The target was the Peptidase S24/S26A/S26B/S26C domain-containing protein from Acinetobacter.

Target sequence: MRSNLTQQPSNDKSDFLAGDVVVFTDPNKPDHLMTVHKVQGDGVLLNGNRSFALSHLIRTASVAELNAKRRLSAAELVVGEVS

Starting minibinder: SEERRRRIREAVAEAKRQLADLRRRMREEGAPEAYFAAADHLDRQLDAIARGQLSPDDVVEIWLGDGSEVEKAFARLLADFRRRAQ

Modelled complex:
């Protein structure tokens, strides 16, 4: 597994662009995919203007999540290392 | 109907009053700038609803974090608005 050992926490999340597909990181929040409409400082408008969320609450959806059309759990995202 | 339109406009007027009170509280407590951006967006949505350009059911959801008192205040405002506008 080639991991993100650089640990770029705030910069990656602060770089959202209009059209990005994102999910809430908190598993207790809705698990549907959302599309960034506009970035406004520390906040983003999602799904056109139907939701407003602070940027640190979301992350970019993975390819697996795009295919599944929902947030996947950490267990679902972790691929066991091939021996 | 005209009665439903009147109820919606009255609900918007009340929601805007509550939002103004929430903004004052946020200023006094030193809330982050992004909270005011959320309030500004809600204000614009309420205006569009009053003009019939947006459905009361399409009002923005606001996500600020882990259930802060301000986030709860936004949620109560929106719940009250939906009840009054139906």
């Amino acid at each position: 597994m080639r991991s993100n050992l650089t640990q770029q926490p705030s910069n990656d999340k602060s770089d959202f662009l209009a059209g990005d597909v994102v999910v809430f990181t908190d598993p207790n929040k809705p698990d549907h995919l959302m599309t960034v409409h506009k970035v406004q400082g520390d906040g983003v408008l999602l799904n056109g203007n139907r939701s407003f969320a602070l940027s640190h609450l979301i992350r970019t959806a993975s390819v697996a999540e795009l295919n599944a059309k929902r947030r996947l759990s950490a267990a679902e995202l972790v691929v066991g290392e091939v021996s | 109907s005209e009665e439903r339109r009147r109820r919606i406009r009255e609900a918007v007027a009340e929601a805007k009053r509550q939002l103004a009170d929430l903004r004052r509280r946020m200023r006094e407590e030193g809330a982050p700038e992004a909270y005011f951006a959320a309030a500004d967006h809600l204000d614009r949505q309420l205006d569009a609803i009053a003009r019939g350009q947006l459905s009361p059911d399409d009002v923005v959801e606001i996500w600020l974090g882990d259930g802060s008192e301000v986030e709860k205040a936004f949620a109560r405002l929106l719940a009250d608005f939906r009840r009054r506008a139906q």

Every structure here was modelled, and every effect on binding came from a computation rather than an experiment.

## Design 1: A38S

We begin with A38S, for which the predicted result was a large loss of binding relative to the starting design. A38 sat on the binder's second helix and packed against the target's F52. With serine there, the complex could no longer be modelled with confidence. Serine adds only a hydroxyl, but that group needs a hydrogen-bond partner, and it was probably costly to bury against an aromatic ring. The starting design remained the incumbent, the best so far.

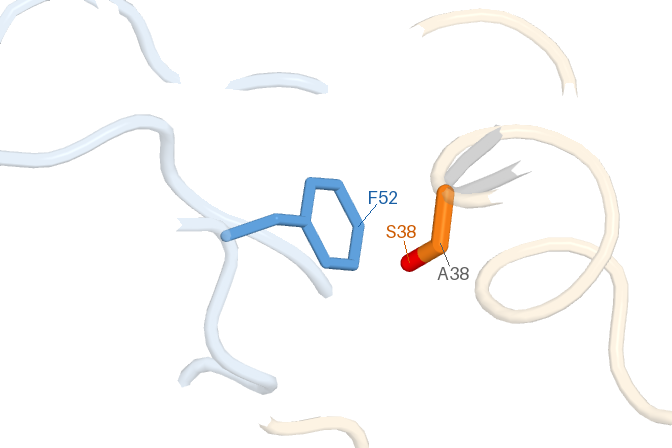
A38S beside the target's F52, with the variant laid onto the earlier design's pose, the old side chain in gray, the new one in orange and the target in blue. Each close-up shows one of several predicted models, with close polar atoms joined by dashes; the discussion ignores those that don't recur across predictions.

## Design 2: D58W

Were the binder to take on D58W, the calculation said, binding would be essentially unchanged. D58, in a binder loop, formed a salt bridge with the target's R50. Tryptophan gave that up and lay against the target's N49 and R50 instead. A broad ring can pack well along an arginine, so one kind of contact may have paid for the other. The incumbent kept its aspartate.

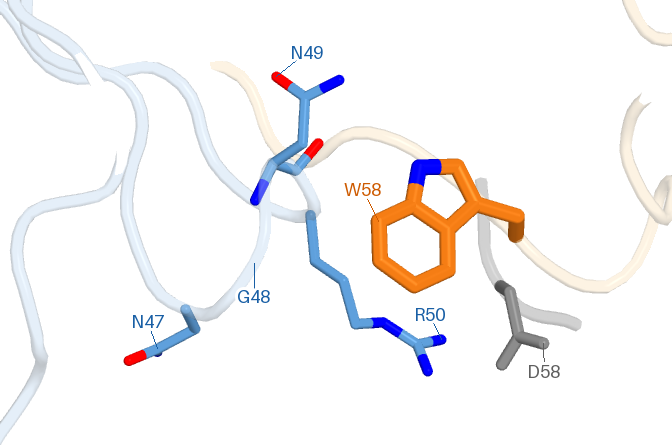
D58W with the target's N47, G48, N49 and R50.

## Design 3: D66P

The D66P variant was predicted to be a stronger binder than the incumbent. In its binder loop, D66 had made no lasting contact with the target, and proline only grazed the target's K29 and L57. Such light contact hardly explained the gain. Proline restricts the backbone, though, and it may have steadied the loop just beyond the binder's W63 and L64, which both lay against the target. This design became the incumbent.

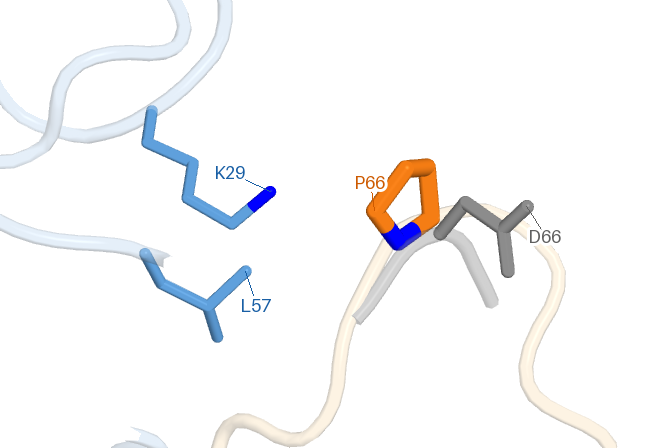
D66P with the target's K29 and L57.

## Design 4: R44Q

For R44Q, the modelled result was a loss relative to the new incumbent. R44, on the binder's second helix, had just brushed the target's Q40. The shorter, neutral glutamine made no consistent contact, while elsewhere the binder's I62 came to rest on the target's F52. Arginine's reach or charge may have mattered, but the contacts gave no clear reason. R44 stayed.

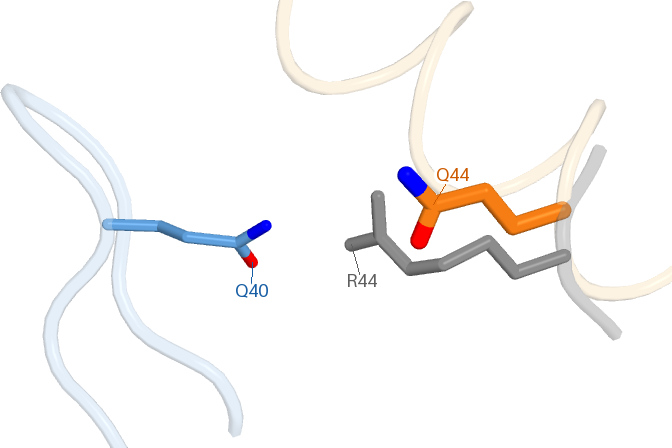
R44Q with the target's Q40.

## Design 5: L64A

Had the binder taken on L64A, the expected result would have been a severe loss of binding. L64, at the start of the loop after the binder's strand, packed against the target's L54. Alanine left no reliable model of the complex. Two leucines can shield each other from water, and a lone methyl group was presumably too short to do that job. The leucine was retained.

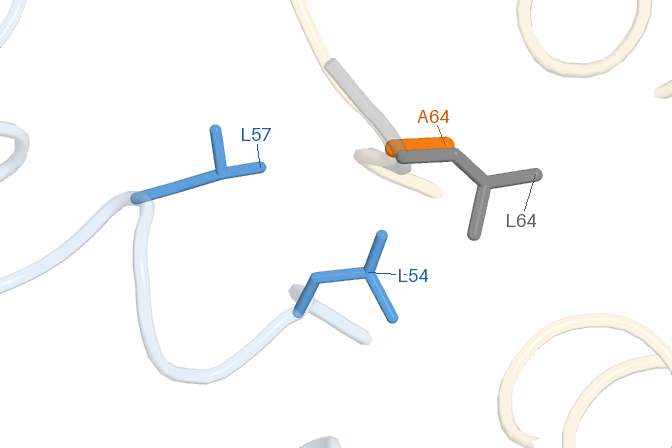
L64A with the target's L54 and L57.

## Design 6: W63D

The W63D variant was, by prediction, a far weaker binder than the incumbent. W63 did double duty on the binder's strand. Its backbone hydrogen-bonded to the target's F52 and L54, and its side chain packed among the target's F24, K29, P30 and A53.

With aspartate, no convincing bound arrangement emerged. The swap removed a large ring and put a negative charge on a mostly nonpolar patch, and the target's nearby lysine apparently could not compensate. The incumbent stood.

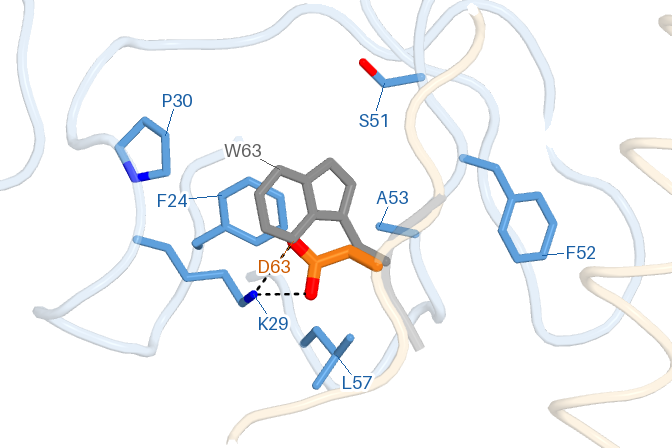
W63D with the target's F24, K29, P30, S51, F52, A53 and L57.

## Design 7: W63Y

At the same position, W63Y gave a computed loss of binding relative to the incumbent. Tyrosine preserved the backbone hydrogen bonds and the packing on the target's F24, K29 and A53, but it did not reach P30.

The changes spread along the binder. Its V60 came away from the target's S51 and F52, its E61 lost a backbone hydrogen bond to the target's R50, and its I62 settled onto F52. In this setting, the smaller ring seemed to seat the strand less well. Tryptophan stayed.

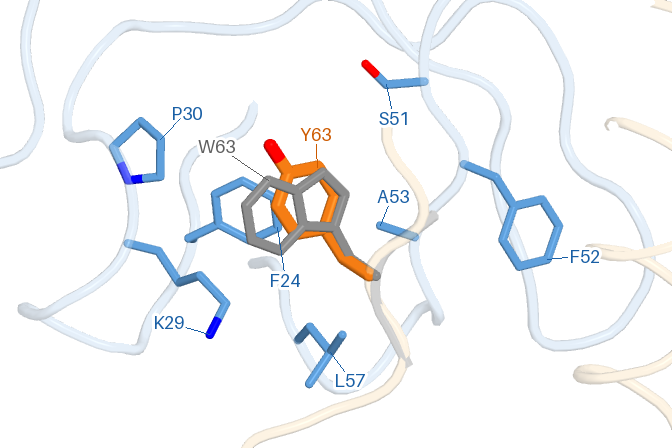
W63Y with the target's F24, K29, P30, S51, F52, A53 and L57.

## Design 8: G65V

Were the binder to take on G65V, the prediction went, binding would fall sharply. G65, in the loop after the binder's strand, made only glancing contact with the target's L57. The valine variant could not be placed on the target with confidence. Glycine can adopt backbone angles that a branched residue resists, and it needs very little room. Either property could have mattered, and glycine was kept.

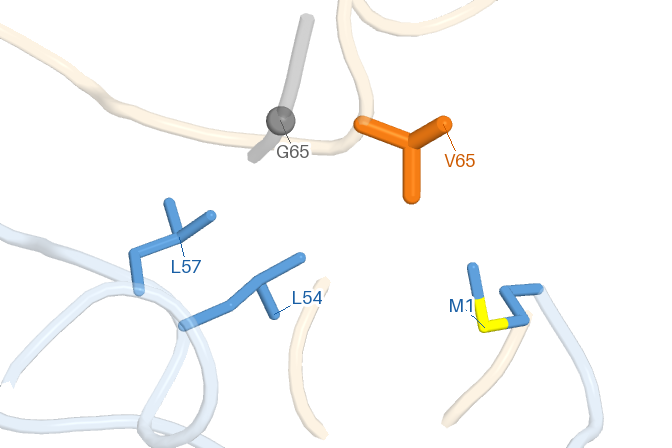
G65V with the target's M1, L54 and L57.

## Design 9: H41E

The H41E variant came out as a stronger predicted binder than the incumbent. H41, on the binder's second helix, had packed against the target's L45 and N49. Glutamate kept L45 and exchanged N49 for F52.

Remember that glutamate has a short hydrocarbon stem beneath its charge. That stem could plausibly lie on these nonpolar residues while the tip remained in water. No new salt bridge appeared, so any benefit from the charge was conjecture. This design took over as the incumbent, carrying both D66P and H41E.

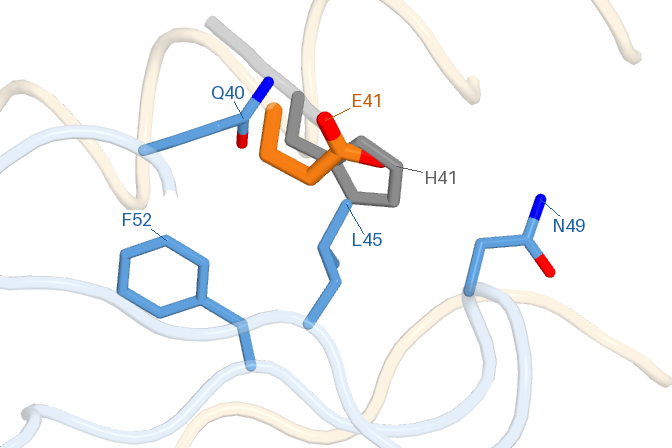
H41E with the target's Q40, L45, N49 and F52.

## Design 10: W63Y with E41 in place

When W63Y was examined on this new background, the predicted result was parity with the incumbent. Tyrosine again kept the backbone hydrogen bonds and the packing on the target's F24, K29 and A53, and again it missed P30. This time it also lay against the target's S51, and the binder's V60 and E61 held their contacts.

So the same swap fared differently in two binders that differed only at position 41. Perhaps E41 steadied the interface enough to tolerate a smaller ring. With nothing gained, the incumbent kept W63.

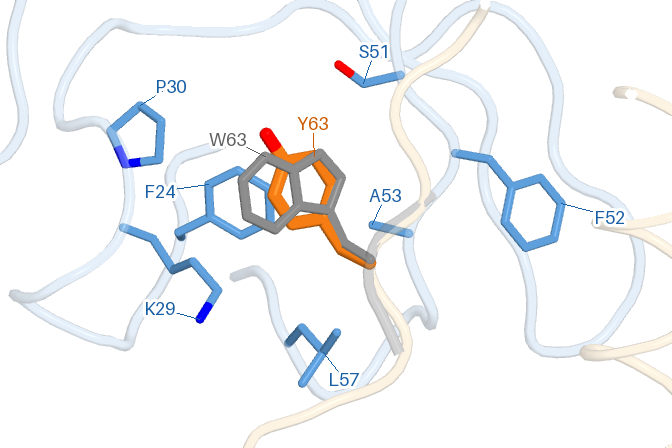
W63Y, in the binder carrying E41, with the target's F24, K29, P30, S51, F52, A53 and L57.

## Design 11: V60Q

Had the binder adopted V60Q, the modelled result would have been a large loss of binding. V60, just ahead of the binder's strand, packed against the target's S51 and F52. Glutamine kept S51 but traded F52 for R50, and the binder's I62 moved onto F52 without rescuing the design. A compact, nonpolar side chain probably covered that ring better than a long, polar one could. Valine remained.

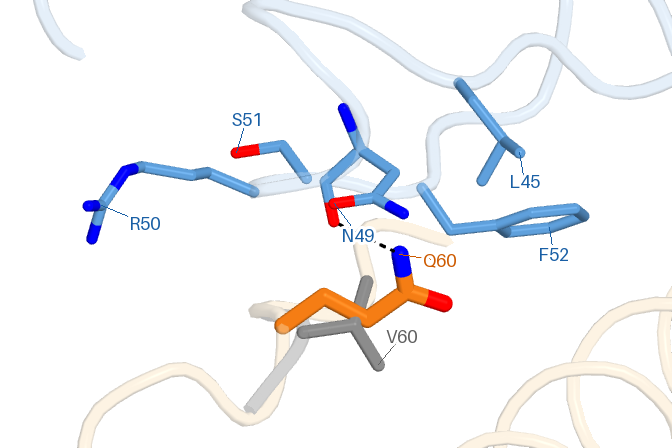
V60Q with the target's L45, N49, R50, S51 and F52.

## Design 12: V59I

The V59I variant was about the same as the incumbent in predicted binding. In the binder loop leading into the strand, V59 made only marginal contact with the target's R50, and isoleucine did likewise. The extra carbon apparently found nothing more to cover, and the swap was not carried forward.

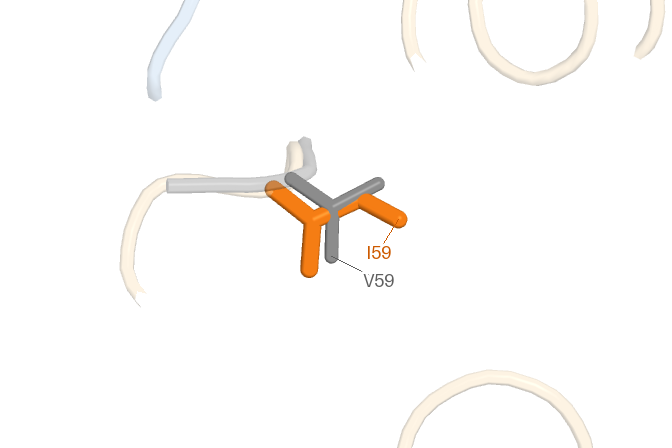
V59I, with no target residue close enough to be drawn.

## Design 13: G65F

For G65F, the computed result was a steep drop in binding from the incumbent. The binder's loop glycine had skimmed the target's L57, whereas phenylalanine skimmed the target's L54. The binder's E61 also gained a hydrogen bond to the target's S51.

These contacts did little to explain so large a loss. But valine and phenylalanine, very different in shape, had now both fared badly here, which suggested that the loop depended on glycine's flexibility or small size. G65 stayed.

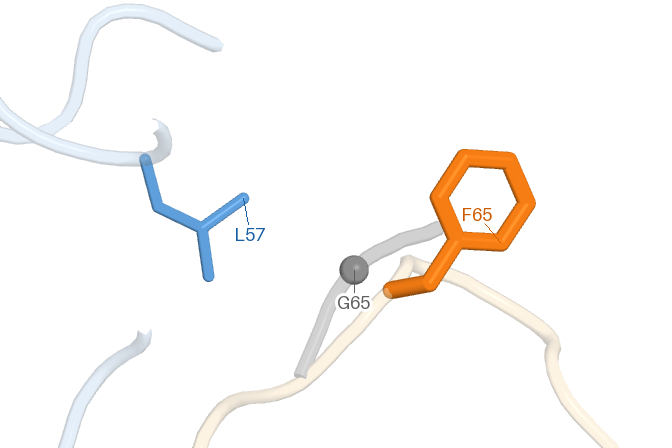
G65F with the target's L57.

## Design 14: E41G

Were the binder to take on E41G, much of its predicted binding would be lost. E41 had packed against the target's L45 and F52, and with glycine there was no trustworthy model of the complex. Glycine removes the side chain altogether and also tends to destabilize a helix, and this design could not separate the two effects. The incumbent kept its glutamate.

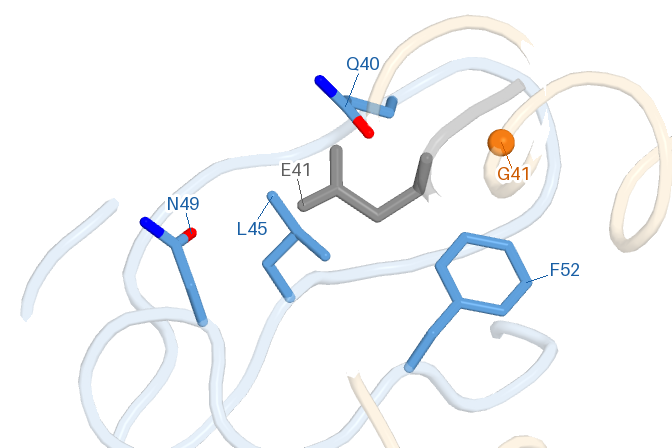
E41G with the target's Q40, L45, N49 and F52.

## Design 15: D58E

The D58E variant was modelled as binding much like the incumbent. The binder's D58 had both packed against the target's R50 and formed a salt bridge with it. Glutamate, one carbon longer, replaced those contacts with a hydrogen bond to R50 that involved the backbone. As with tryptophan earlier, the salt bridge vanished at no evident cost, so this loop position seemed able to meet the arginine in several ways. D58 was left in place.

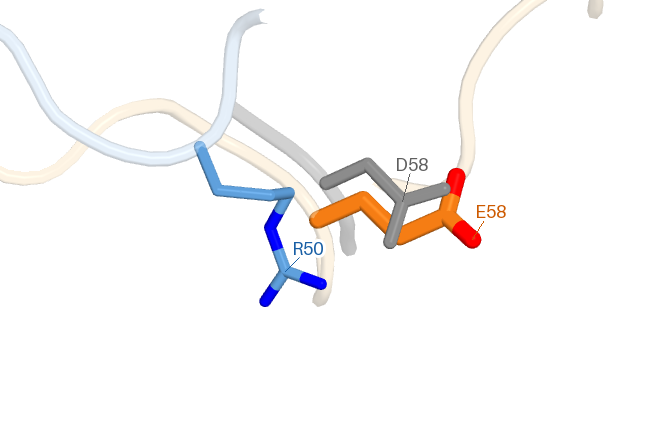
D58E with the target's R50.

## Design 16: A37L

With A37L, the predicted result was a gain in binding over the incumbent. A37, on the binder's second helix, already packed against the target's F52, and leucine kept the same partner. The larger nonpolar side chain probably covered more of the ring, and leucine also sits comfortably in a helix. The binder's A34 lost its contact with the target's D42, yet the balance was favorable. This design became the incumbent, adding A37L to D66P and H41E.

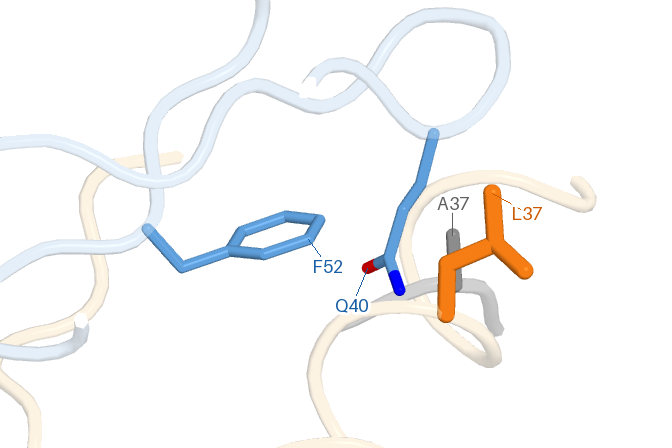
A37L with the target's Q40 and F52.

## Design 17: E41K

Had the binder taken on E41K, the expected result would have been a large loss of binding. In this incumbent, E41 packed against the target's L45. Lysine kept that contact and added both packing and a hydrogen bond with the target's N49. Elsewhere, the binder's A34, L37 and E61 picked up the target's D42, Q40 and S51, respectively, while the binder's D58 stopped packing on the target's R50.

Notice that more contacts did not make a better design. One possible reason was the positive charge, placed in the same region as the target's R50. That would fit glutamate outperforming histidine, though it remained an inference. E41 stayed.

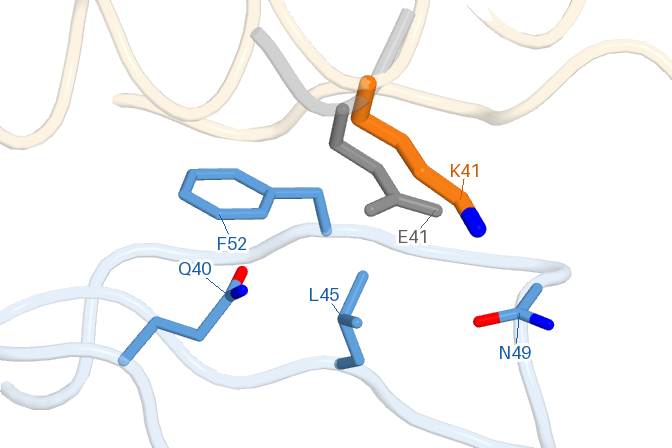
E41K with the target's Q40, L45, N49 and F52.

## What the predictions favored

The best design overall was design 16, carrying A37L, H41E and D66P. Its interface was modelled with confidence, and it was predicted to bind far better than the starting design.

Final sequence: SEERRRRIREAVAEAKRQLADLRRRMREEGAPEAYFLAADELDRQLDAIARGQLSPDDVVEIWLGPGSEVEKAFARLLADFRRRAQ

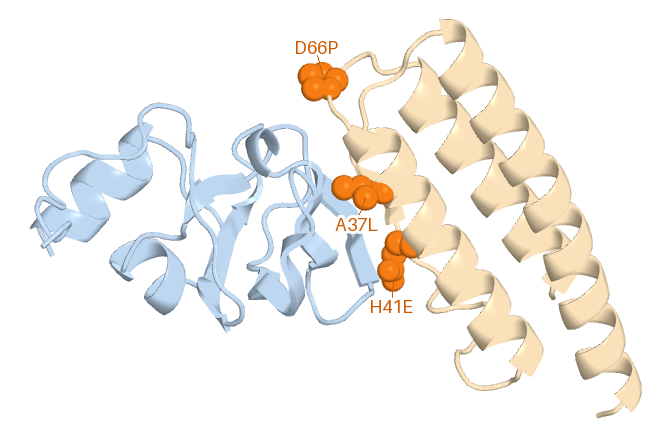
The whole final complex, with the target in pale blue, the binder in pale orange and the side chains that differ from the start as orange spheres.

The predictions favored a binder that paired a strand with the target's backbone, through E61 to the target's R50 and F52, and through W63 to the target's F52 and L54. Binder position 63 called for a large aromatic side chain on the target's F24, K29, P30 and A53. Tryptophan was the safer choice, with tyrosine matching it only once E41 was present. Next door, the binder's L64 was favored for covering the target's L54, which the binder's Y35 also touched in the final model.

Around the target's F52, the preference was for nonpolar side chains: leucine at binder position 37, alanine at 38 and valine at 60. Glutamate did best at 41, against the target's L45, and arginine beat glutamine at 44. The binder's Q45 hydrogen-bonded to the backbone of the target's N49, but was never varied. The loop after the binder's strand did best with glycine at 65 and proline at 66, while positions 58 and 59 tolerated the swaps tried.

The changes to avoid, by these predictions, were polar side chains at binder positions 38 and 60, aspartate at 63, a shortened side chain at 64, added bulk at 65, and either glycine or lysine at 41.